Client: Which surface does this antibody Fv cover on its target, a CopG/MetJ family transcriptional regulator from Thermoproteus?

Target: MRRFGVSLPDDLARAVDSIAEELGVTRSAVVAQAVASFVQEYRGHLKSGHICLGAVLSLTEGMEAVGEIMEKYRDLIANYSHIHLGEKCISVFVVQGDGQKIGEFLMGLSEKAAKTFFTPIE

Starting Fv: VH: QVQLVQSGAEVKKPGSSVKVSCKASGGTFSNLPISWVRQAPGQGLEYLGYIIVGPGYTRYNQKFKGRVTITADKSTSTAYMELSSLRSEDTAVYYCARNQEGESPFIPLPYWGQGTMVTVSS VL: DVVMTQSPLSLPVTLGQPASISCRSSQSLVNRNGINELYWFQQRPGQSPRRLIYKASNRDSGVPDRFSGSGSGTDFTLKISRVEAEDVGVYYCMQSEESPLTFGQGTKLEIK

Predicted structure:
């Protein structure tokens, strides 16, 4: 078993403590399960040779650069919606394709967007 | 039922400009590319460029760089193509085309307008 | 620009007989997902173009099953199993792998 420390925001650390108490396990066990879940999701969906289906949410204020990234990765985009909420714009993508290429798309959006979320579906 | 209705035929002199409109009705206007294609009399099809209405991103065929401008007005659900410095070779039917809602925005050209004849003569 | 070359440019066909139209591109049309970015359009006399086939082999909704597309890489074919009078018009292939989108010269299908 390899050991190392982490620093968490106070609210997240308290949530980890609470979950550990509820489940009757250590804080390390809660963190290990969360990390295992994240690692498995990443390797299962964003790796080369894996065809992934998922959803991407991107919150932006400058939209020309989003269009450029969309065109670069156009073969991954199965659907696109653009929603205005006041001065903010939300772009919603359904993506399907090679997991590594979807990872590249997410990185490109993250460089241009305020926030980007990815939820694999398969 | 998406319909694309274009503005009427125009007769222009060399050196002037033309602005063709393409109004979408019976469906959703935003989020989808609107493309422009022309066809000289008795000739084949030639791509001009497109706009992604949401982000306002445009891409033009380099052959027309500096002469073509594609815009959109979300409030009237209307796209525009403006071609400047007209020459007799620009005499053609100009079509707008729109991608299908609910599919990838980059599967090109499923729905076409009726066409707008632009005649350039002195 | 990707050059799209169609053959034949004129195609007279007897009603009820098959027709075949070839399209060759100057470079591979296979995208990063292994999909061919090749499209077929029909333009009936006096009408706007209509997409028939997307991504080389997929028939659009409402396109009769007598139309089929095939091919990969640089060589593609549109086939009509039994030509009908309503099939008269000009057929274009188009690629979307490289900007700008480019069309073939067109193949005029006529009933002889």
């Amino acid at each position: 078993m390899r050991r190392f420390g982490v620093s968490l925001p106070d609210d997240l650390a308290r949530a980890v403590d609470s979950i550990a108490e509820e489940l009757g396990v250590t804080r390390s066990a809660v963190v290990a399960q969360a990390v295992a879940s994240f690692v498995q999701e990443y390797r299962g969906h964003l790796k080369s040779g894996h065809i992934c289906l998922g959803a991407v949410l991107s919150l932006t204020e400058g939209m020309e650069a989003v269009g450029e990234i969309m065109e670069k990765y156009r073969d991954l985009i199965a659907n696109y919606s653009h929603i205005h909420l006041g001065e903010k714009c939300i772009s919603v993508f359904v993506v399907q394709g090679d997991g590594q290429k979807i990872g590249e798309f997410l990185m490109g959006l993250s460089e241009k967007a305020a926030k980007t979320f990815f939820t694999p579906i398969e | 039922q998406v319909q694309l209705v274009q503005s009427g035929a125009e007769v222009k002199k060399p050196g002037s400009s033309v602005k063709v409109s393409c109004k979408a009705s019976g469906g959703t206007f935003s989020n989808l590319p609107i493309s422009w294609v022309r066809q000289a009399p008795g000739q084949g099809l030639e791509y001009l460029g497109y706009i992604i209405v949401g982000p306002g991103y445009t891409r033009y065929n380099q052959k027309f760089k500096g002469r073509v401008t594609i815009t959109a007005d979300k409030s009237t659900s209307t796209a525009y193509m403006e071609l400047s410095s007209l020459r007799s070779e620009d005499t053609a039917v100009y079509y707008c085309a729109r991608n299908q809602e609910g599919e990838s925005p980059f599967i090109p050209l499923p729905y076409w307008g009726q066409g707008t004849m632009v005649t350039v003569s002195s | 620009d990707v050059v799209m070359t169609q053959s034949p440019l004129s195609l007279p066909v007897t009603l009820g007989q098959p027709a075949s139209i070839s399209c060759r591109s100057s470079q591979s049309l296979v995208n990063r997902n292994g999909i061919n970015e090749l499209y077929w359009f029909q333009q009936r006399p006096g009408q706007s173009p209509r997409r028939l086939i997307y991504k080389a082999s997929n028939r659009d909704s409402g396109v009769p099953d007598r139309f089929s597309g095939s091919g990969s890489g640089t060589d593609f074919t549109l086939k009509i199993s039994r030509v009908e009078a309503e099939d008269v018009g000009v057929y274009y292939c188009m690629q979307s792998e490289e900007s700008p989108l480019t069309f073939g010269q067109g193949t005029k299908l006529e009933i002889k």

Consultant: It covers a largely helical, acidic stretch containing E68, M70, E71, R74 and D75, and the adjoining strand from A78 to H84. All structures and outcomes here, whether gains, losses or ties, are computed rather than measured. Residues marked heavy or light are the antibody's, the others are the target's, and numbering is sequential along each chain. The starting Fv is the reference until a mutant improves on it.

Client: What does heavy Y50T + G54A do?

Consultant: Predicted affinity is lower. In CDR-H2, heavy Y50 hydrogen-bonds to E71 and heavy G54 grazes H82. The mutant has no reliable pose. Threonine may be too short to reach E71, but either change could be responsible.

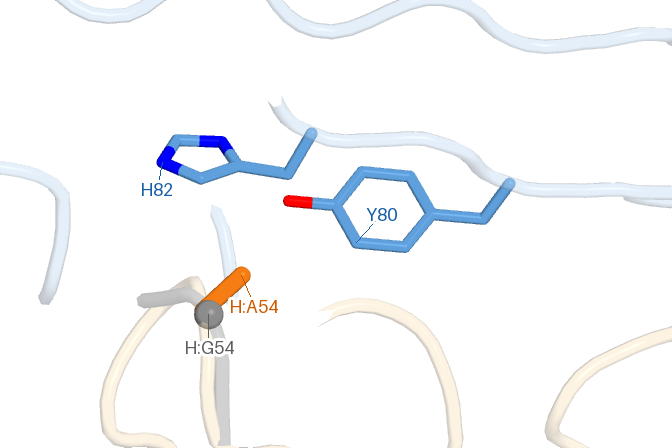
Heavy G54A is shown near Y80 and H82, with the old side chain gray, the new one orange and target residues blue. In every panel, a dashed line is a polar contact in that particular model; a bond that most other predictions lack is treated as absent in the text.

Client: And heavy T58S?

Consultant: Predicted affinity is about the same, so the reference stays. Neither side chain makes steady contact with the target, although nearby heavy I52 gains packing against M70.

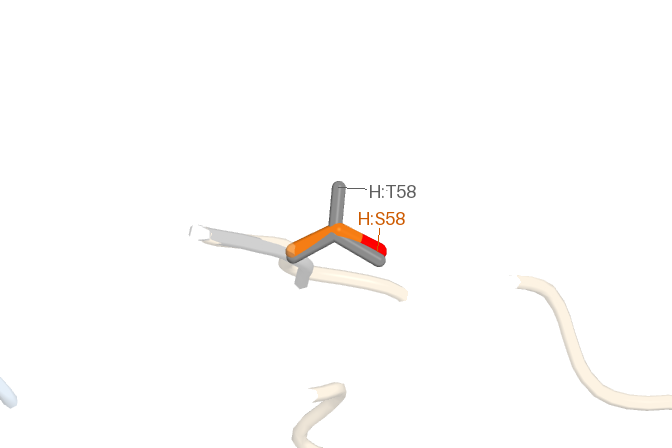
Heavy T58S is shown with no target residue close enough to draw.

Client: How does light R32S fare?

Consultant: It is predicted to boost binding and becomes the reference. The CDR-L1 arginine makes a salt bridge with D75 and a hydrogen bond to the K72 backbone. Serine gives up both, keeps the backbone bond to D75 and adds one from its hydroxyl. A short polar group may hold D75 at less cost than a long, flexible one, even with acidic light E37 now close by.

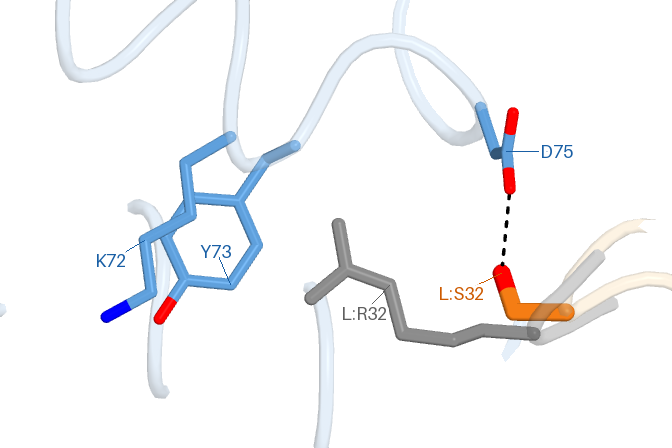
Light R32S is shown with K72, Y73 and D75.

Client: What about heavy G54R?

Consultant: This is predicted to destabilize the complex. Where glycine only brushes the target, arginine lies against H82 and H84 and bonds to Y80 through its backbone. However, heavy P55 loses G67 and heavy K74 loses its bond to H84, suggesting that the bulk displaces neighbours.

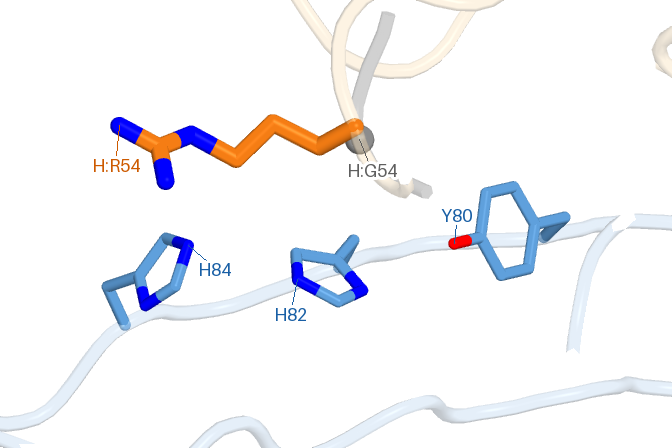
Heavy G54R is shown beside Y80, H82 and H84.

Client: What happens with light N33D?

Consultant: Predicted affinity is far lower, with no dependable pose. The asparagine hydrogen-bonds to the D75 backbone. Aspartate cannot donate that bond and brings negative charge toward an acidic residue, which may explain the drop.

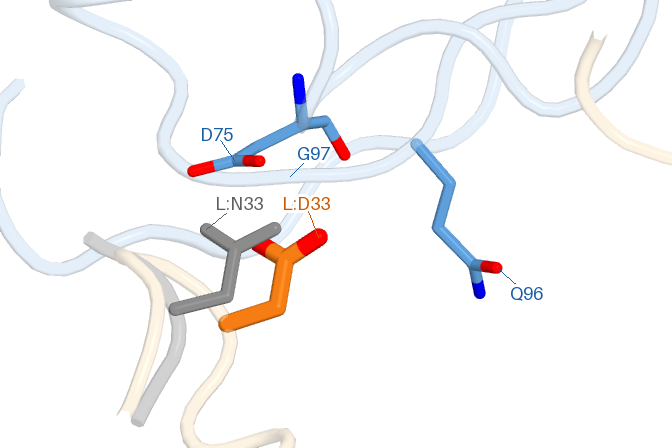
Light N33D is shown with D75, Q96 and G97.

Client: And heavy F106A, in CDR-H3?

Consultant: By the model, it is far less likely to bind. The phenylalanine ring rests against M70, E71 and R74. The mutant cannot be placed reliably, but a methyl group presumably leaves most of that surface uncovered.

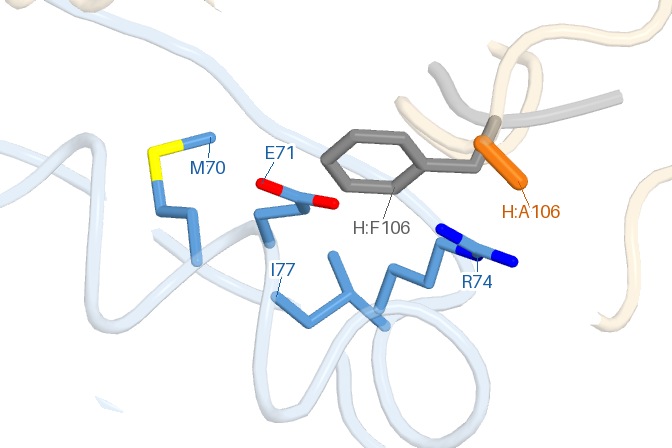
Heavy F106A is shown with M70, E71, R74 and I77.

Client: How does heavy F106T compare with the reference?

Consultant: It is predicted to diminish binding sharply, again without a trustworthy pose. Threonine is small, branched and partly polar, probably a poor substitute for a broad ring.

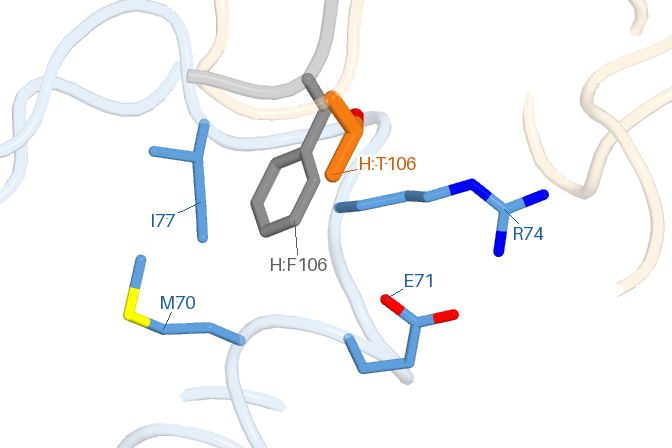
Heavy F106T is shown among M70, E71, R74 and I77.

Client: And heavy F106D?

Consultant: Predicted affinity is far lower here too, and the pose is uncertain. Besides removing the ring, aspartate would put negative charge beside nonpolar M70 and acidic E71.

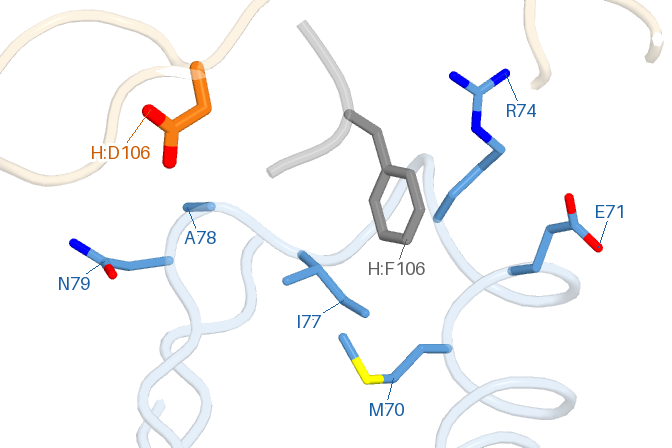
Heavy F106D is laid onto the reference pose, with M70, E71, R74, I77, A78 and N79.

Client: What does heavy N31I + R59N do?

Consultant: The pair is predicted to destabilize the complex greatly. In the reference, heavy N31 touches S81 and bonds to the H82 backbone, while heavy R59 forms a salt bridge with E71. Isoleucine has no polar side-chain group and asparagine no charge, so both links probably suffer. There is no reliable pose, and the two effects cannot be separated.

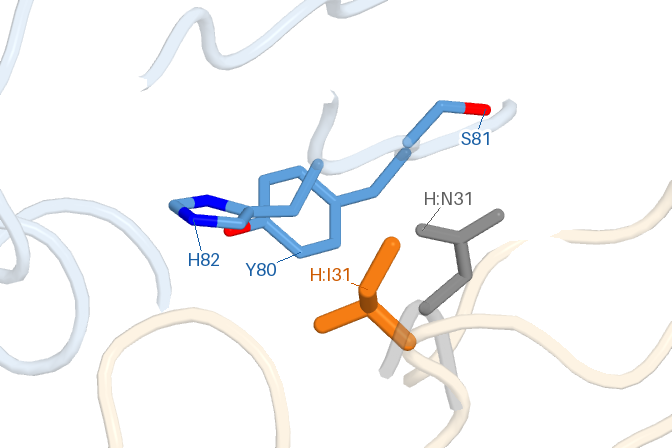
Heavy N31I is shown with Y80, S81 and H82.

Client: How about heavy Y57K?

Consultant: Predicted affinity is lower. The CDR-H2 tyrosine lies across G67, E68 and E71 and hydrogen-bonds to E71. Lysine gains a salt bridge with E68 but loses that hydrogen bond, and heavy R59 stops packing against E71. Complementary charge apparently does not make up for the tyrosine.

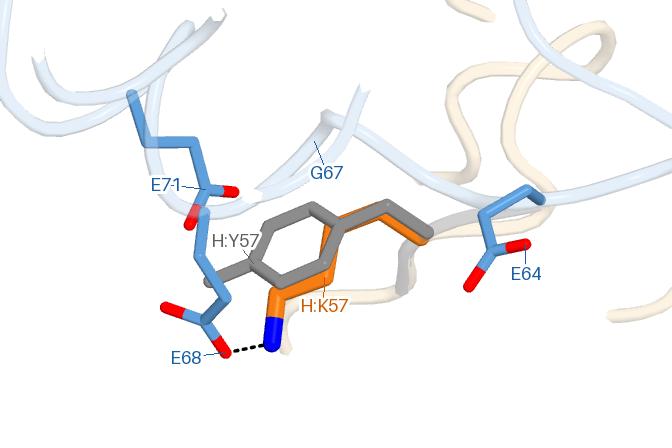
Heavy Y57K is shown with E64, G67, E68 and E71.

Client: What comes of heavy I52M + light S99R?

Consultant: It is predicted to stabilize the complex, and both changes enter the reference. Heavy M52 keeps isoleucine's contact with M70. In CDR-L3, where serine has no steady contact, light R99 forms a salt bridge with E71 and leans on R74 despite their like charges. Hydrogen bonds from heavy Y57 to E71 and light S96 to R74 disappear. The new bridge may outweigh them, but neither change can be credited alone.

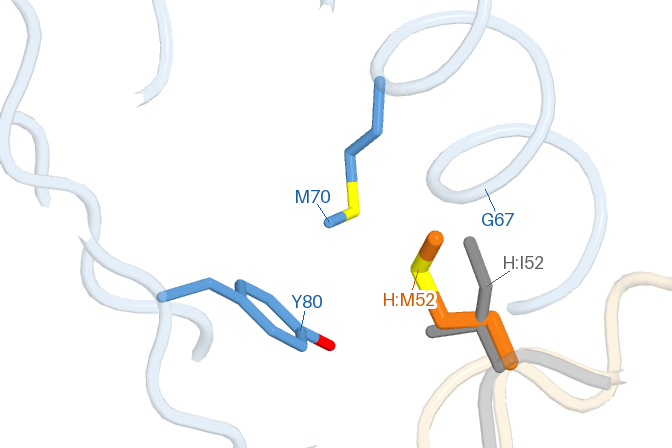
Heavy I52M is shown with G67, M70 and Y80.

Client: And heavy P33L, in CDR-H1?

Consultant: Predicted affinity is higher, making this the reference. Neither residue steadily contacts the target, so the effect is probably indirect, perhaps through freeing the backbone from proline's constraint. Heavy S30 gains a bond to the H82 backbone and heavy M52 spreads onto G67 and E71, while heavy R59 loses its salt bridge and heavy P105 loses I77.

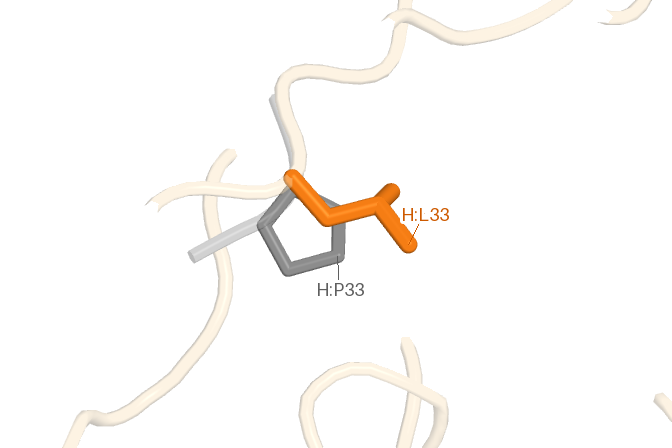
Heavy P33L is shown with no target residue in drawing range.

Client: What does heavy F106I do?

Consultant: This mutant is less likely to bind, by the model. Isoleucine keeps the contact with R74 but loses M70 and E71. Being hydrophobic seems insufficient without the ring's reach.

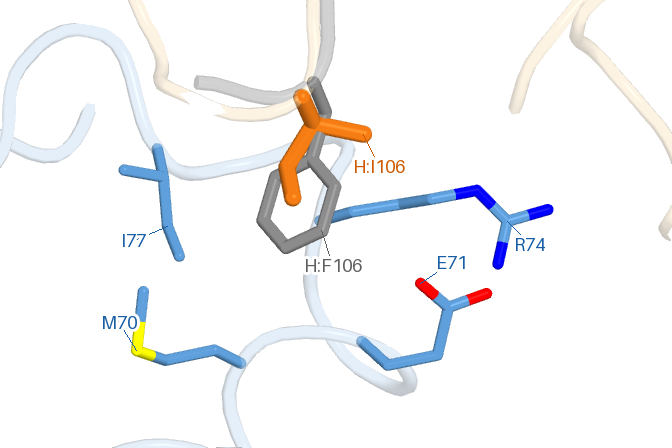
Heavy F106I is shown near M70, E71, R74 and I77.

Client: What about heavy G56Y?

Consultant: Predicted binding is essentially unchanged, and the reference stands. Glycine skims E64, and tyrosine only skims M63 and E64. Heavy R59 regains its bridge to E71 as heavy M52 loses contact there.

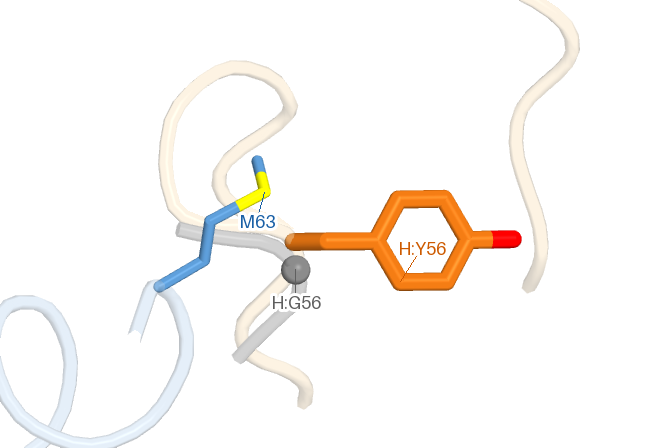
Heavy G56Y is shown beside M63.

Client: And light N31D?

Consultant: Predicted affinity holds about level, so the change is not kept. Both residues rest against D75. Aspartate brings like charges together, and the contacts do not explain why that is tolerated.

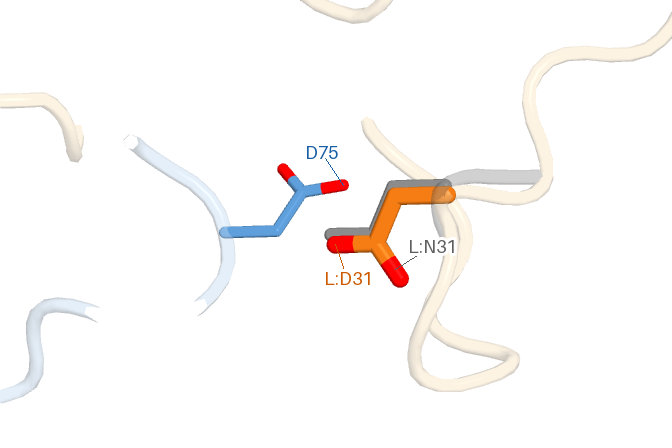
Light N31D is shown beside D75.

Client: How does heavy G54Q + Y57H fare?

Consultant: It is predicted to diminish binding. Glutamine adds contact with H82 and a backbone bond to Y80, while histidine keeps G67 and E68 but loses tyrosine's contact with E64. Among other shifts, heavy R59 regains its bridge, but heavy S30 and heavy P55 lose their bonds to H82 and E64. Either change could be unsettling the loops.

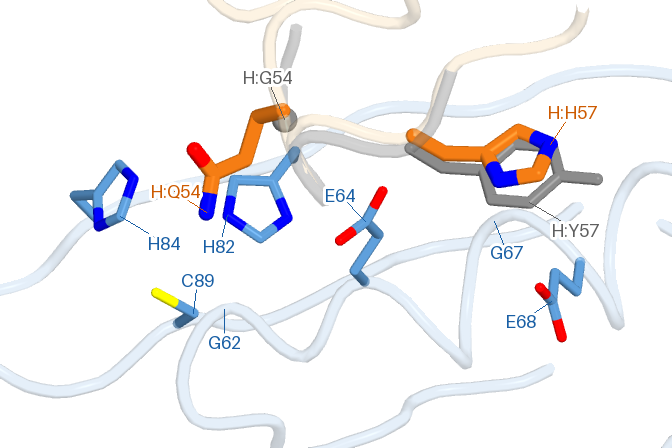
Heavy G54Q + Y57H is shown with target residues including E64, G67, E68 and H82.

Client: What happens with heavy G102Q?

Consultant: By the model, it is about as likely to bind, and the reference stays. The glycine backbone bonds to N79, which glutamine hardly touches. The backbone of heavy E101 picks up a bond to N79, possibly compensating.

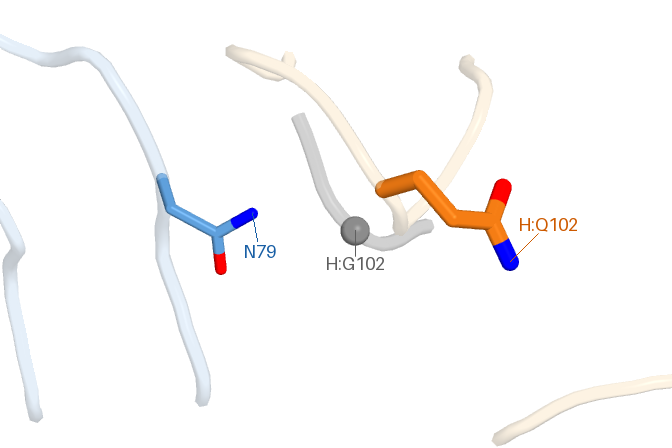
Heavy G102Q is shown beside N79.

Client: Which design is best overall?

Consultant: The one carrying heavy P33L + I52M and light R32S + S99R. Its predicted affinity is far higher than the starting Fv's, and its interface is modelled with confidence.

Sequence: VH: QVQLVQSGAEVKKPGSSVKVSCKASGGTFSNLLISWVRQAPGQGLEYLGYIMVGPGYTRYNQKFKGRVTITADKSTSTAYMELSSLRSEDTAVYYCARNQEGESPFIPLPYWGQGTMVTVSS VL: DVVMTQSPLSLPVTLGQPASISCRSSQSLVNSNGINELYWFQQRPGQSPRRLIYKASNRDSGVPDRFSGSGSGTDFTLKISRVEAEDVGVYYCMQSEERPLTFGQGTKLEIK

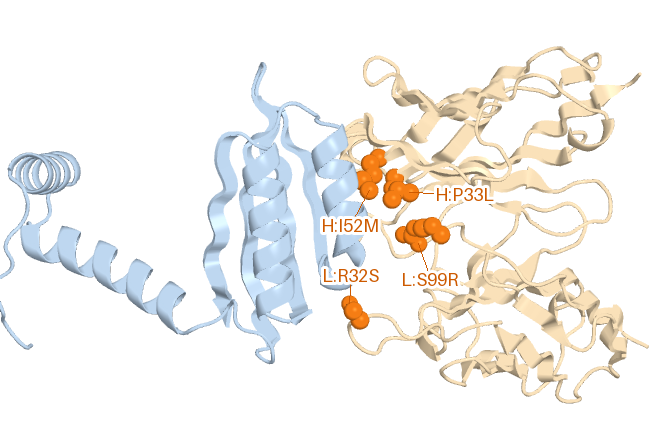
The whole complex is shown with the target pale blue, the binder pale orange and side chains that differ from the start as orange spheres.

Client: So what does this target want from a binder?

Consultant: On the helix, the predictions favor broad side chains: phenylalanine at heavy 106 over M70, E71 and R74, and tyrosine at heavy 57 over G67 and E68. E71 takes a hydrogen bond from heavy Y50 and a salt bridge from light R99, which is favored together with heavy M52. Around D75, they favor small, neutral hydrogen-bond donors at light 32 and 33. Along the strand, the best design bonds to the target backbone through heavy S30, N31 and S104, with leucine preferred to proline nearby at heavy 33.

They argue against smaller side chains at heavy 106, an acid at light 33, lysine at heavy 57 and probably any added bulk at heavy 54. Although the surface is acidic, positive charge alone is no guarantee of higher predicted affinity, and the side chain must also fit its position.